The starting design was a nanobody modelled against a helical surface of a Streptococcus protein annotated as cingulin. All structures and binding outcomes described here were predicted rather than measured.

Target sequence, possibly a single domain: MSRWDELHQQERQLSYQLEEVSHRRFRAERILDDIEIYMSNNQSLEMELYEAAYQSKYANQLEETSHQLNVYKNNFFNDFDDCITTLKAEERRLEDKMDVIYYEKLKESCKEEEKK

Starting nanobody: EVQLVESGGGLVKPGGSLRLSCAASGFTGTILLMAWFRQAPGKEREFVSAIRHTGRTAYADSVKGRFTISRDNAKNSLYLQMNSLRAEDTAVYYCAALIRRLGGRQEAYWGQGTLVTVSS

This is the structural model for those sequences.
Amino acid sequence: MSRWDELHQQERQLSYQLEEVSHRRFRAERILDDIEIYMSNNQSLEMELYEAAYQSKYANQLEETSHQLNVYKNNFFNDFDDCITTLKAEERRLEDKMDVIYYEKLKESCKEEEKK
Amino acid sequence: EVQLVESGGGLVKPGGSLRLSCAASGFTGTILLMAWFRQAPGKEREFVSAIRHTGRTAYADSVKGRFTISRDNAKNSLYLQMNSLRAEDTAVYYCAALIRRLGGRQEAYWGQGTLVTVSS
């Protein structure tokens, strides 16, 4: 197998990996956007609940529950952002490897030009 | 037939600037990558910079921060802006392209080169 053929095989393998990682990253970003919209809509309902429960015997319990929910929401979004950051880093790593493959292909063709 | 024609080489003092151009013609398909290589007397041809059809760029460490590659898709032209030139940048600069033909086959093409001399 020629060096060009070896590089081409490596390129195809990297291209499959890059496409998969890029698809996962794109999907994760769209899912996060959708979740943020959903949570924003629910925040309005939470405010209505607080106003309806104003001065009731449940007001303190609802405030405490709301605090806990906000803590869980923040932790979820931080974890999901970390996931997206990891996918972006892997995408960059694979792109760097692709750059090397393309450069090596040209370097192989350079050997043919110098033999002219 | 595919042709790559470089221009813009010349004599320049250290610290000066030059802008190289490469015009691509006669191809069918997609240009996957365009690149600049250089060859100093008695040395092997070495990578300088590349730009992919996606716009992603790459540079050799020795030129990073001093050279800027760009591409004009409408003119199928490749450019290399070389700033803060040094004596060790003296070389023949070659334009190269990796092209994917309509049938999926990949081929590499090279220009004839343009001489850049950096000297006092």

Numbering runs sequentially along each chain and follows no antibody scheme. In CDR2, binder R52 formed salt bridges with target E95 and D99, and binder R56 with target D96 and D99. Binder L33, F37, F47, A96 and L98 covered a hydrophobic patch formed by target Y102, Y103 and L106. In CDR3, binder Q106 hydrogen-bonded to target E11 and K105, and binder A108 rested against target W4. Framework residues R45 and W110 met target C110.

## Trial 1

Relative to the starting design, L33I with Q106F made the predicted interaction weaker. Binder L33 had rested on target Y102 and L106, and binder Q106 on target H8. The variant could not be placed reliably, but phenylalanine cannot supply the glutamine's hydrogen bonds to target E11 and K105, a plausible cost.

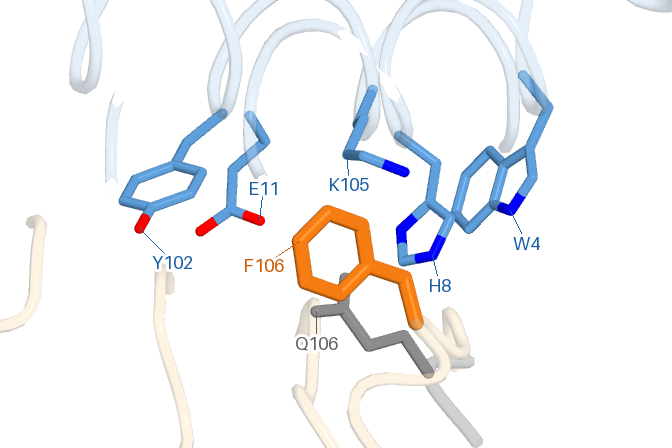
Binder Q106F near target H8, E11 and K105, with the old side chain gray, the new one orange and target residues blue. In every panel, a dashed line is a polar contact in that particular model; the text goes by what most predictions agree on, which may be fewer bonds.

## Trial 2

With R52V and A108Y in place, the binder was predicted to fall far short of the starting design. Its position on the target was uncertain. Valine could not retain the salt bridges to target E95 and D99, and tyrosine may have crowded target W4; neither mutation was tested alone.

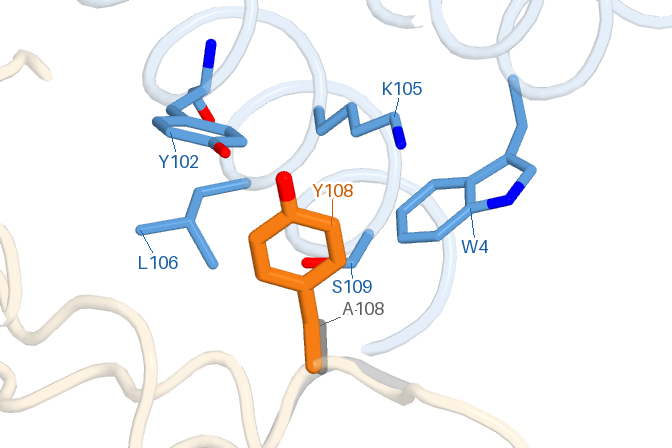
Binder A108Y, overlaid on the earlier pose, near target W4, K105 and S109.

## Trial 3

For L33A with E107F, the computed call was worse than the start. Alanine shortened a side chain that had touched target Y102 and L106, whereas binder E107 had lacked a steady partner. Without a dependable model of the complex, the cause remained open.

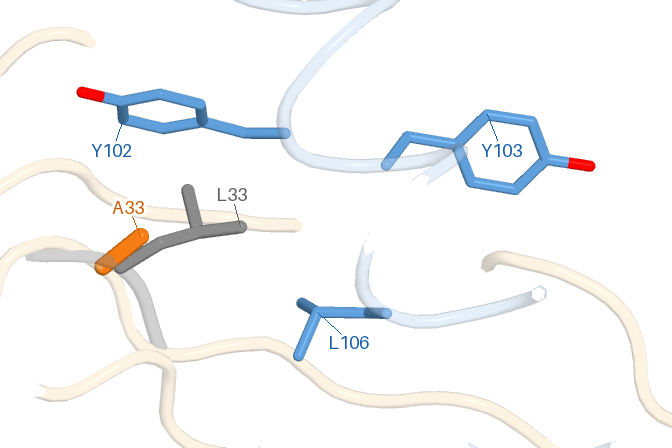
Binder L33A beside target Y102, Y103 and L106.

## Trial 4

R52K and Q106W, placed in the starting design, seemed unfavorable to predicted binding. No clear binding orientation emerged. Lysine kept the positive charge that had faced target E95 and D99, but tryptophan may have been too bulky for the glutamine's polar site between target E11 and K105.

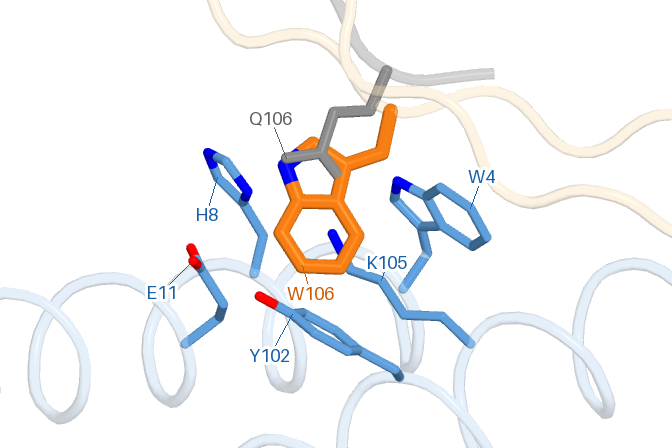
Binder Q106W near target H8, E11 and K105.

## Trial 5

Relative to the start, L33A with R52I made the predicted interaction much stronger. Binder I52 lay against target D99 and Y102 without the arginine's salt bridges, while binder A33 only grazed target Y102 and L106. Elsewhere, binder F37, R45 and L98 gained contacts with target C110, E114 and L106, respectively, although binder R56 and A96 drew away from target E95 and L106.

Shortening both side chains may have let the nanobody settle differently. Because L33A had fared worse alongside E107F, it was evidently no guarantee of improvement. The double mutant became the current lead.

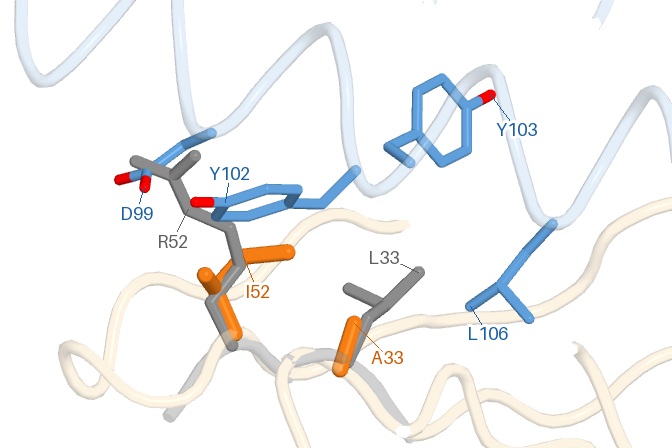
Binder R52I and L33A near target D99, Y102, Y103 and L106, with the old binder overlaid on the new pose.

## Trial 6

With A50S and R56Q, the binder was predicted to underperform the current lead by a wide margin. The complex was poorly defined. Glutamine removed the charge that had paired with target D96 and D99, a likely penalty, while serine added polarity where binder A50 had brushed target Y103.

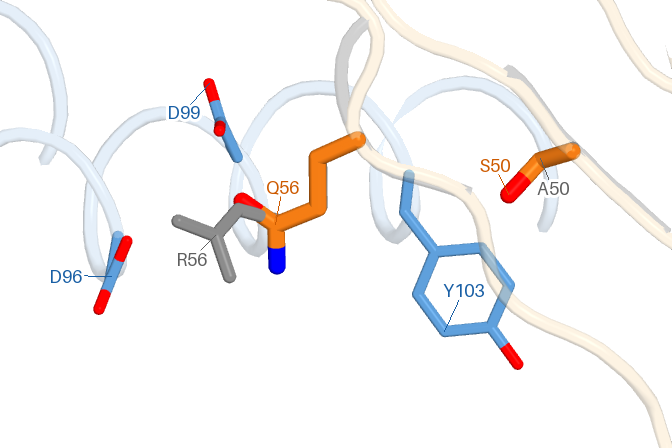
Binder R56Q and A50S, overlaid on the earlier pose, near target D96, D99 and Y103.

## Trial 7

The computed call for G29F with I52R was worse than the current lead. Binder position 29 made no lasting contact in either form. The restored arginine regained salt bridges to target E95 and D99, but binder L32 lost contact with target Y102, suggesting that the long side chain came at the expense of nearby packing.

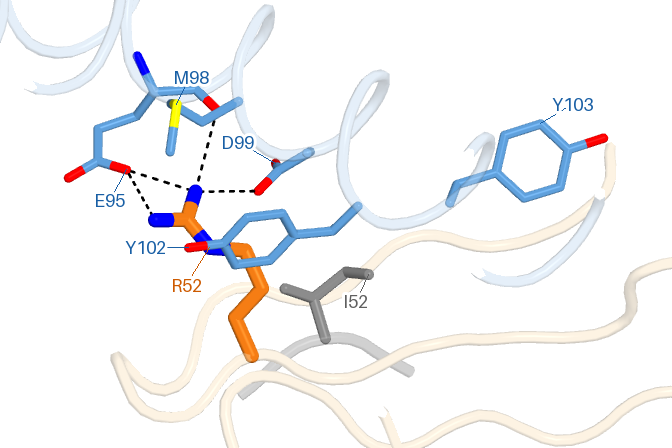
Binder I52R among target E95, D99, Y102 and Y103.

## Trial 8

I52N and R56H, placed in the current lead, seemed inconsequential for predicted binding. Both new residues hydrogen-bonded to target D99 and made backbone hydrogen bonds with target Y103, which binder A33 now also contacted. These gains may have offset the loss of binder R56's salt bridges. The pair was not retained.

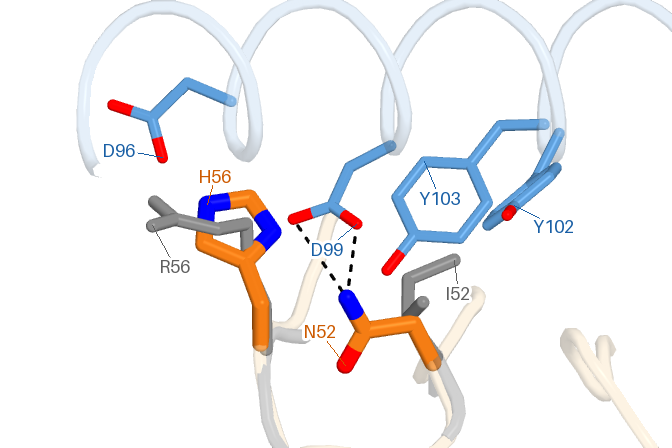
Binder I52N and R56H near target D96, D99, Y102 and Y103.

## Trial 9

Relative to the current lead, H53K with R105E made the predicted interaction neither stronger nor weaker. Lysine gave up the histidine's contact with target Y102, which therefore seemed dispensable. Binder position 105 had no stable target partner with either charge.

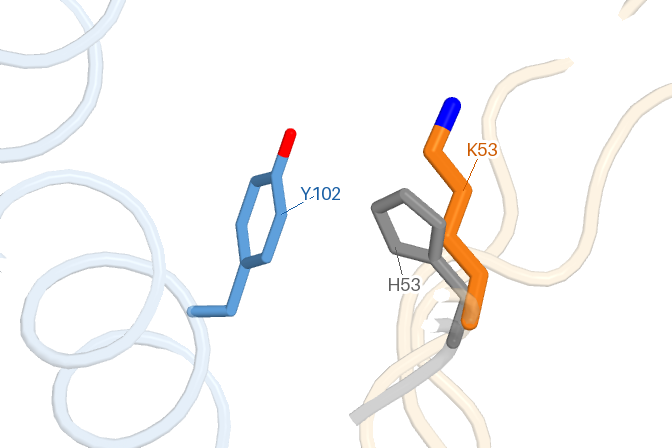
Binder H53K near target Y102.

## Trial 10

Carrying A33V and T54K, the binder was expected to underperform the current lead. Valine touched target Y102 and L106 more fully than alanine had, and lysine traded the threonine's hydrogen bond to target D99 for a salt bridge with target E95. Either the added bulk or the lost hydrogen bond could have been responsible.

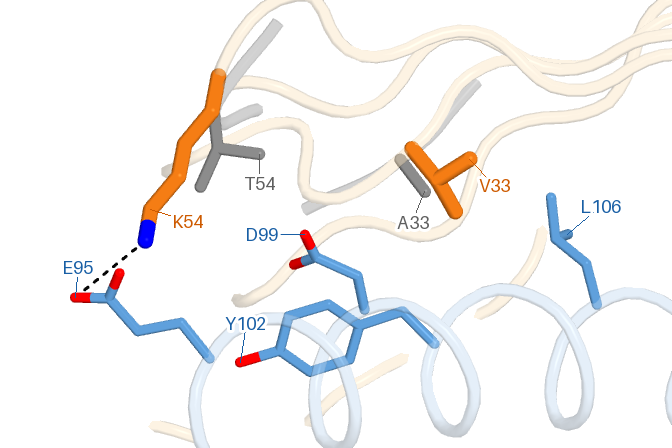
Binder A33V and T54K near target E95, D99, Y102 and L106.

## Trial 11

For H53F with A96S, the prediction was no appreciable difference from the current lead. Phenylalanine leaned on target Y102 as histidine had, and serine, like alanine, only skimmed target L106.

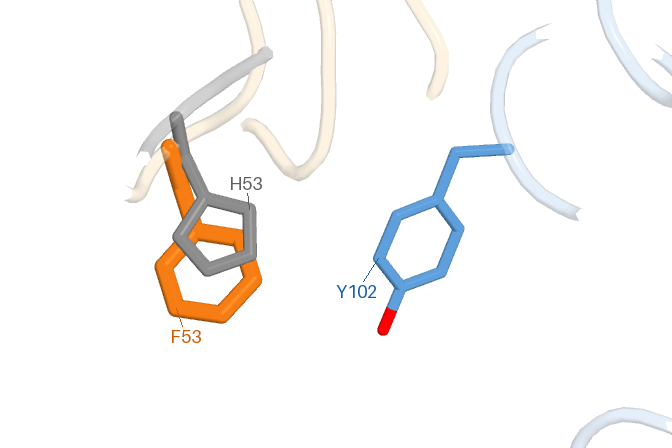
Binder H53F beside target Y102.

## Trial 12

In the current lead, R100T and Q106Y seemed strongly unfavorable to predicted binding. Binder R100 had formed a salt bridge with target E11, and binder Q106 had hydrogen-bonded to target E11 and K105. No reliable pose was obtained, but disruption of this polar cluster was a reasonable explanation.

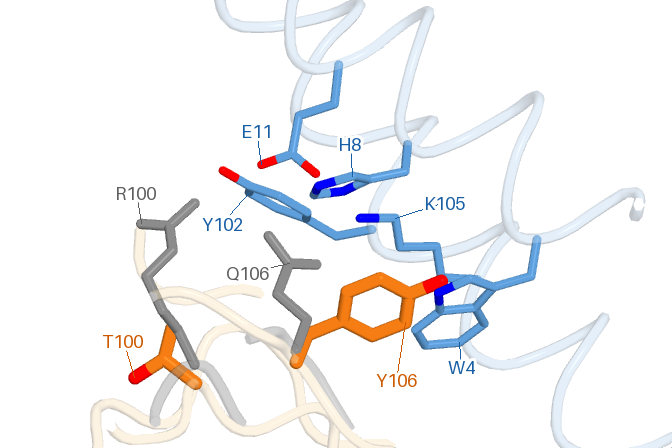
Binder Q106Y and R100T, overlaid on the earlier pose, near target H8, E11 and K105.

## Trial 13

Compared with the current lead, L98Y with Q106Y made the modelled interaction far weaker. Binder L98 had nestled among target W4, Y102, K105 and L106. Although the variant's placement was uncertain, the tyrosines may have overfilled that site and disturbed the neighboring hydrogen bonds to target E11 and K105.

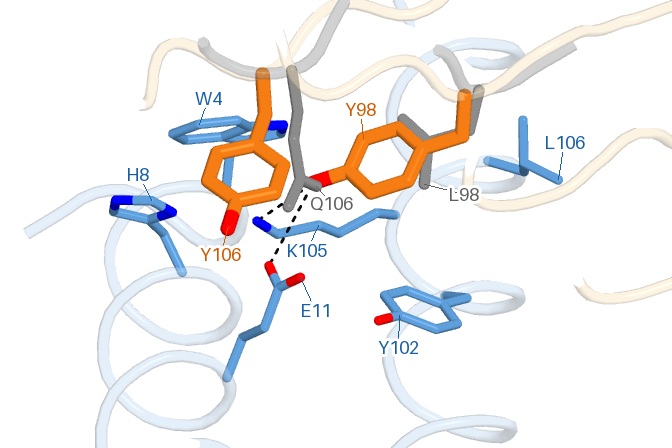
Binder L98Y and Q106Y near target W4, E11, Y102, K105 and L106.

## Trial 14

With L98F and A108Y in place, the binder was predicted to trail far behind the current lead. Binder L98 had packed against target W4 and L106, both of which binder A108 had lightly touched. Two aromatic rings probably exceeded the available space, though the complex was too uncertain to confirm this.

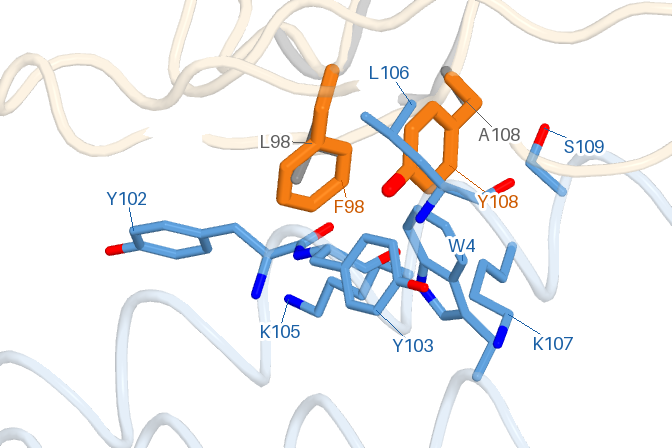
Binder L98F and A108Y, overlaid on the earlier pose, near target W4, Y102, L106 and S109.

## Trial 15

For I52S with R101D, the computed call was better than the current lead. Serine kept the isoleucine's contact with target D99, added a hydrogen bond to it, and shifted from target Y102 to Y103. Binder S52 and R56 both made backbone hydrogen bonds with target Y103, and binder A33 gained contact with it, although binder R56 lost its salt bridge to target D99.

Binder position 101 made no persistent contact before or after. A small polar residue at position 52 was thus the likelier cause, though a charge effect from R101D could not be excluded. This variant became the current lead.

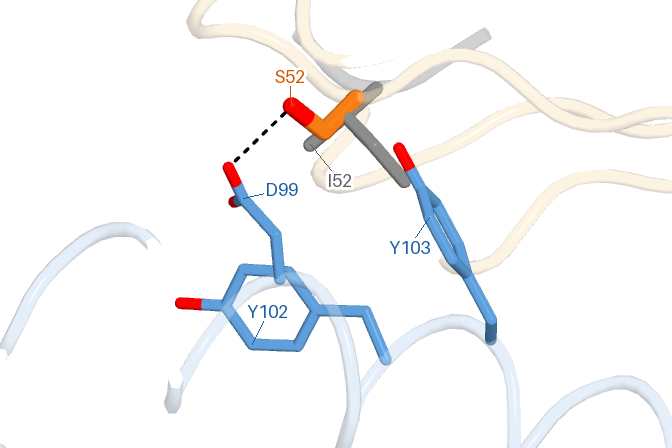
Binder I52S beside target D99, Y102 and Y103.

## Trial 16

A58V and R100I, added to the current lead, seemed to leave predicted binding about the same. Valine rested on target Y103 as alanine had. Binder R100 by then only brushed target Y102, so little was apparently lost when isoleucine made no steady contact.

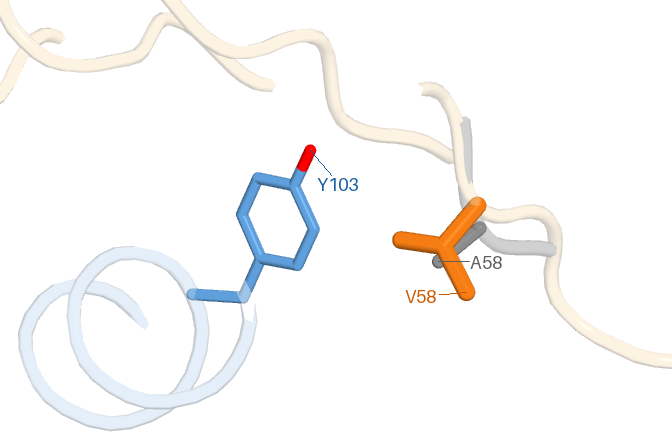
Binder A58V beside target Y103.

## Highest-ranked design

The trial 15 variant ranked best, differing from the start by L33A, R52S and R101D. Its predicted binding was far better than the starting design's, and its interface was modelled with moderate confidence.

Final nanobody: EVQLVESGGGLVKPGGSLRLSCAASGFTGTILAMAWFRQAPGKEREFVSAISHTGRTAYADSVKGRFTISRDNAKNSLYLQMNSLRAEDTAVYYCAALIRDLGGRQEAYWGQGTLVTVSS

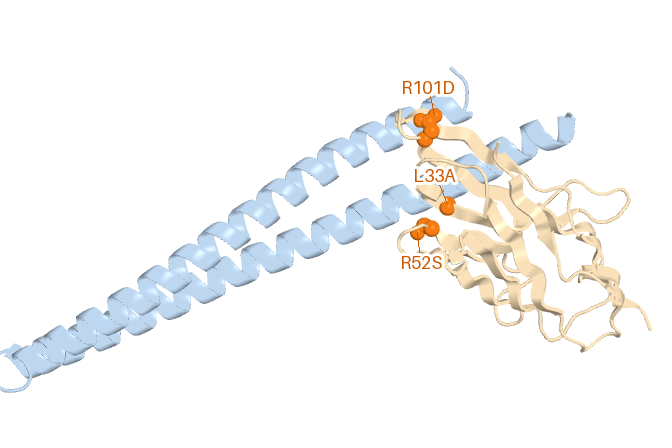
The final complex, with the target pale blue, the binder pale orange and side chains differing from the start shown as orange spheres.

The predictions favored hydrophobic cover for target Y102, Y103, L106 and C110, supplied by binder L32, A33, A50, A58 and L98 together with framework F37 and W110. Around target D96 and D99, they favored hydrogen bonding from binder S52 and T54 and a positive charge from binder R56, although histidine at 56 was tolerated alongside N52. Alanine at binder position 33 did best with serine at 52, and isoleucine or asparagine there also served. Target E11 and K105 were best met by the amide of binder Q106.

The predictions argued against aromatic residues at binder positions 98, 106 and 108, since every variant carrying one ranked lower. Pairs that returned arginine to 52, enlarged 33 and 54 together, or combined A50S with R56Q were also disfavored, whereas binder positions 53, 58, 96 and 105 tolerated the changes tried. Because all mutations were made in pairs, these preferences for individual positions remained inferences.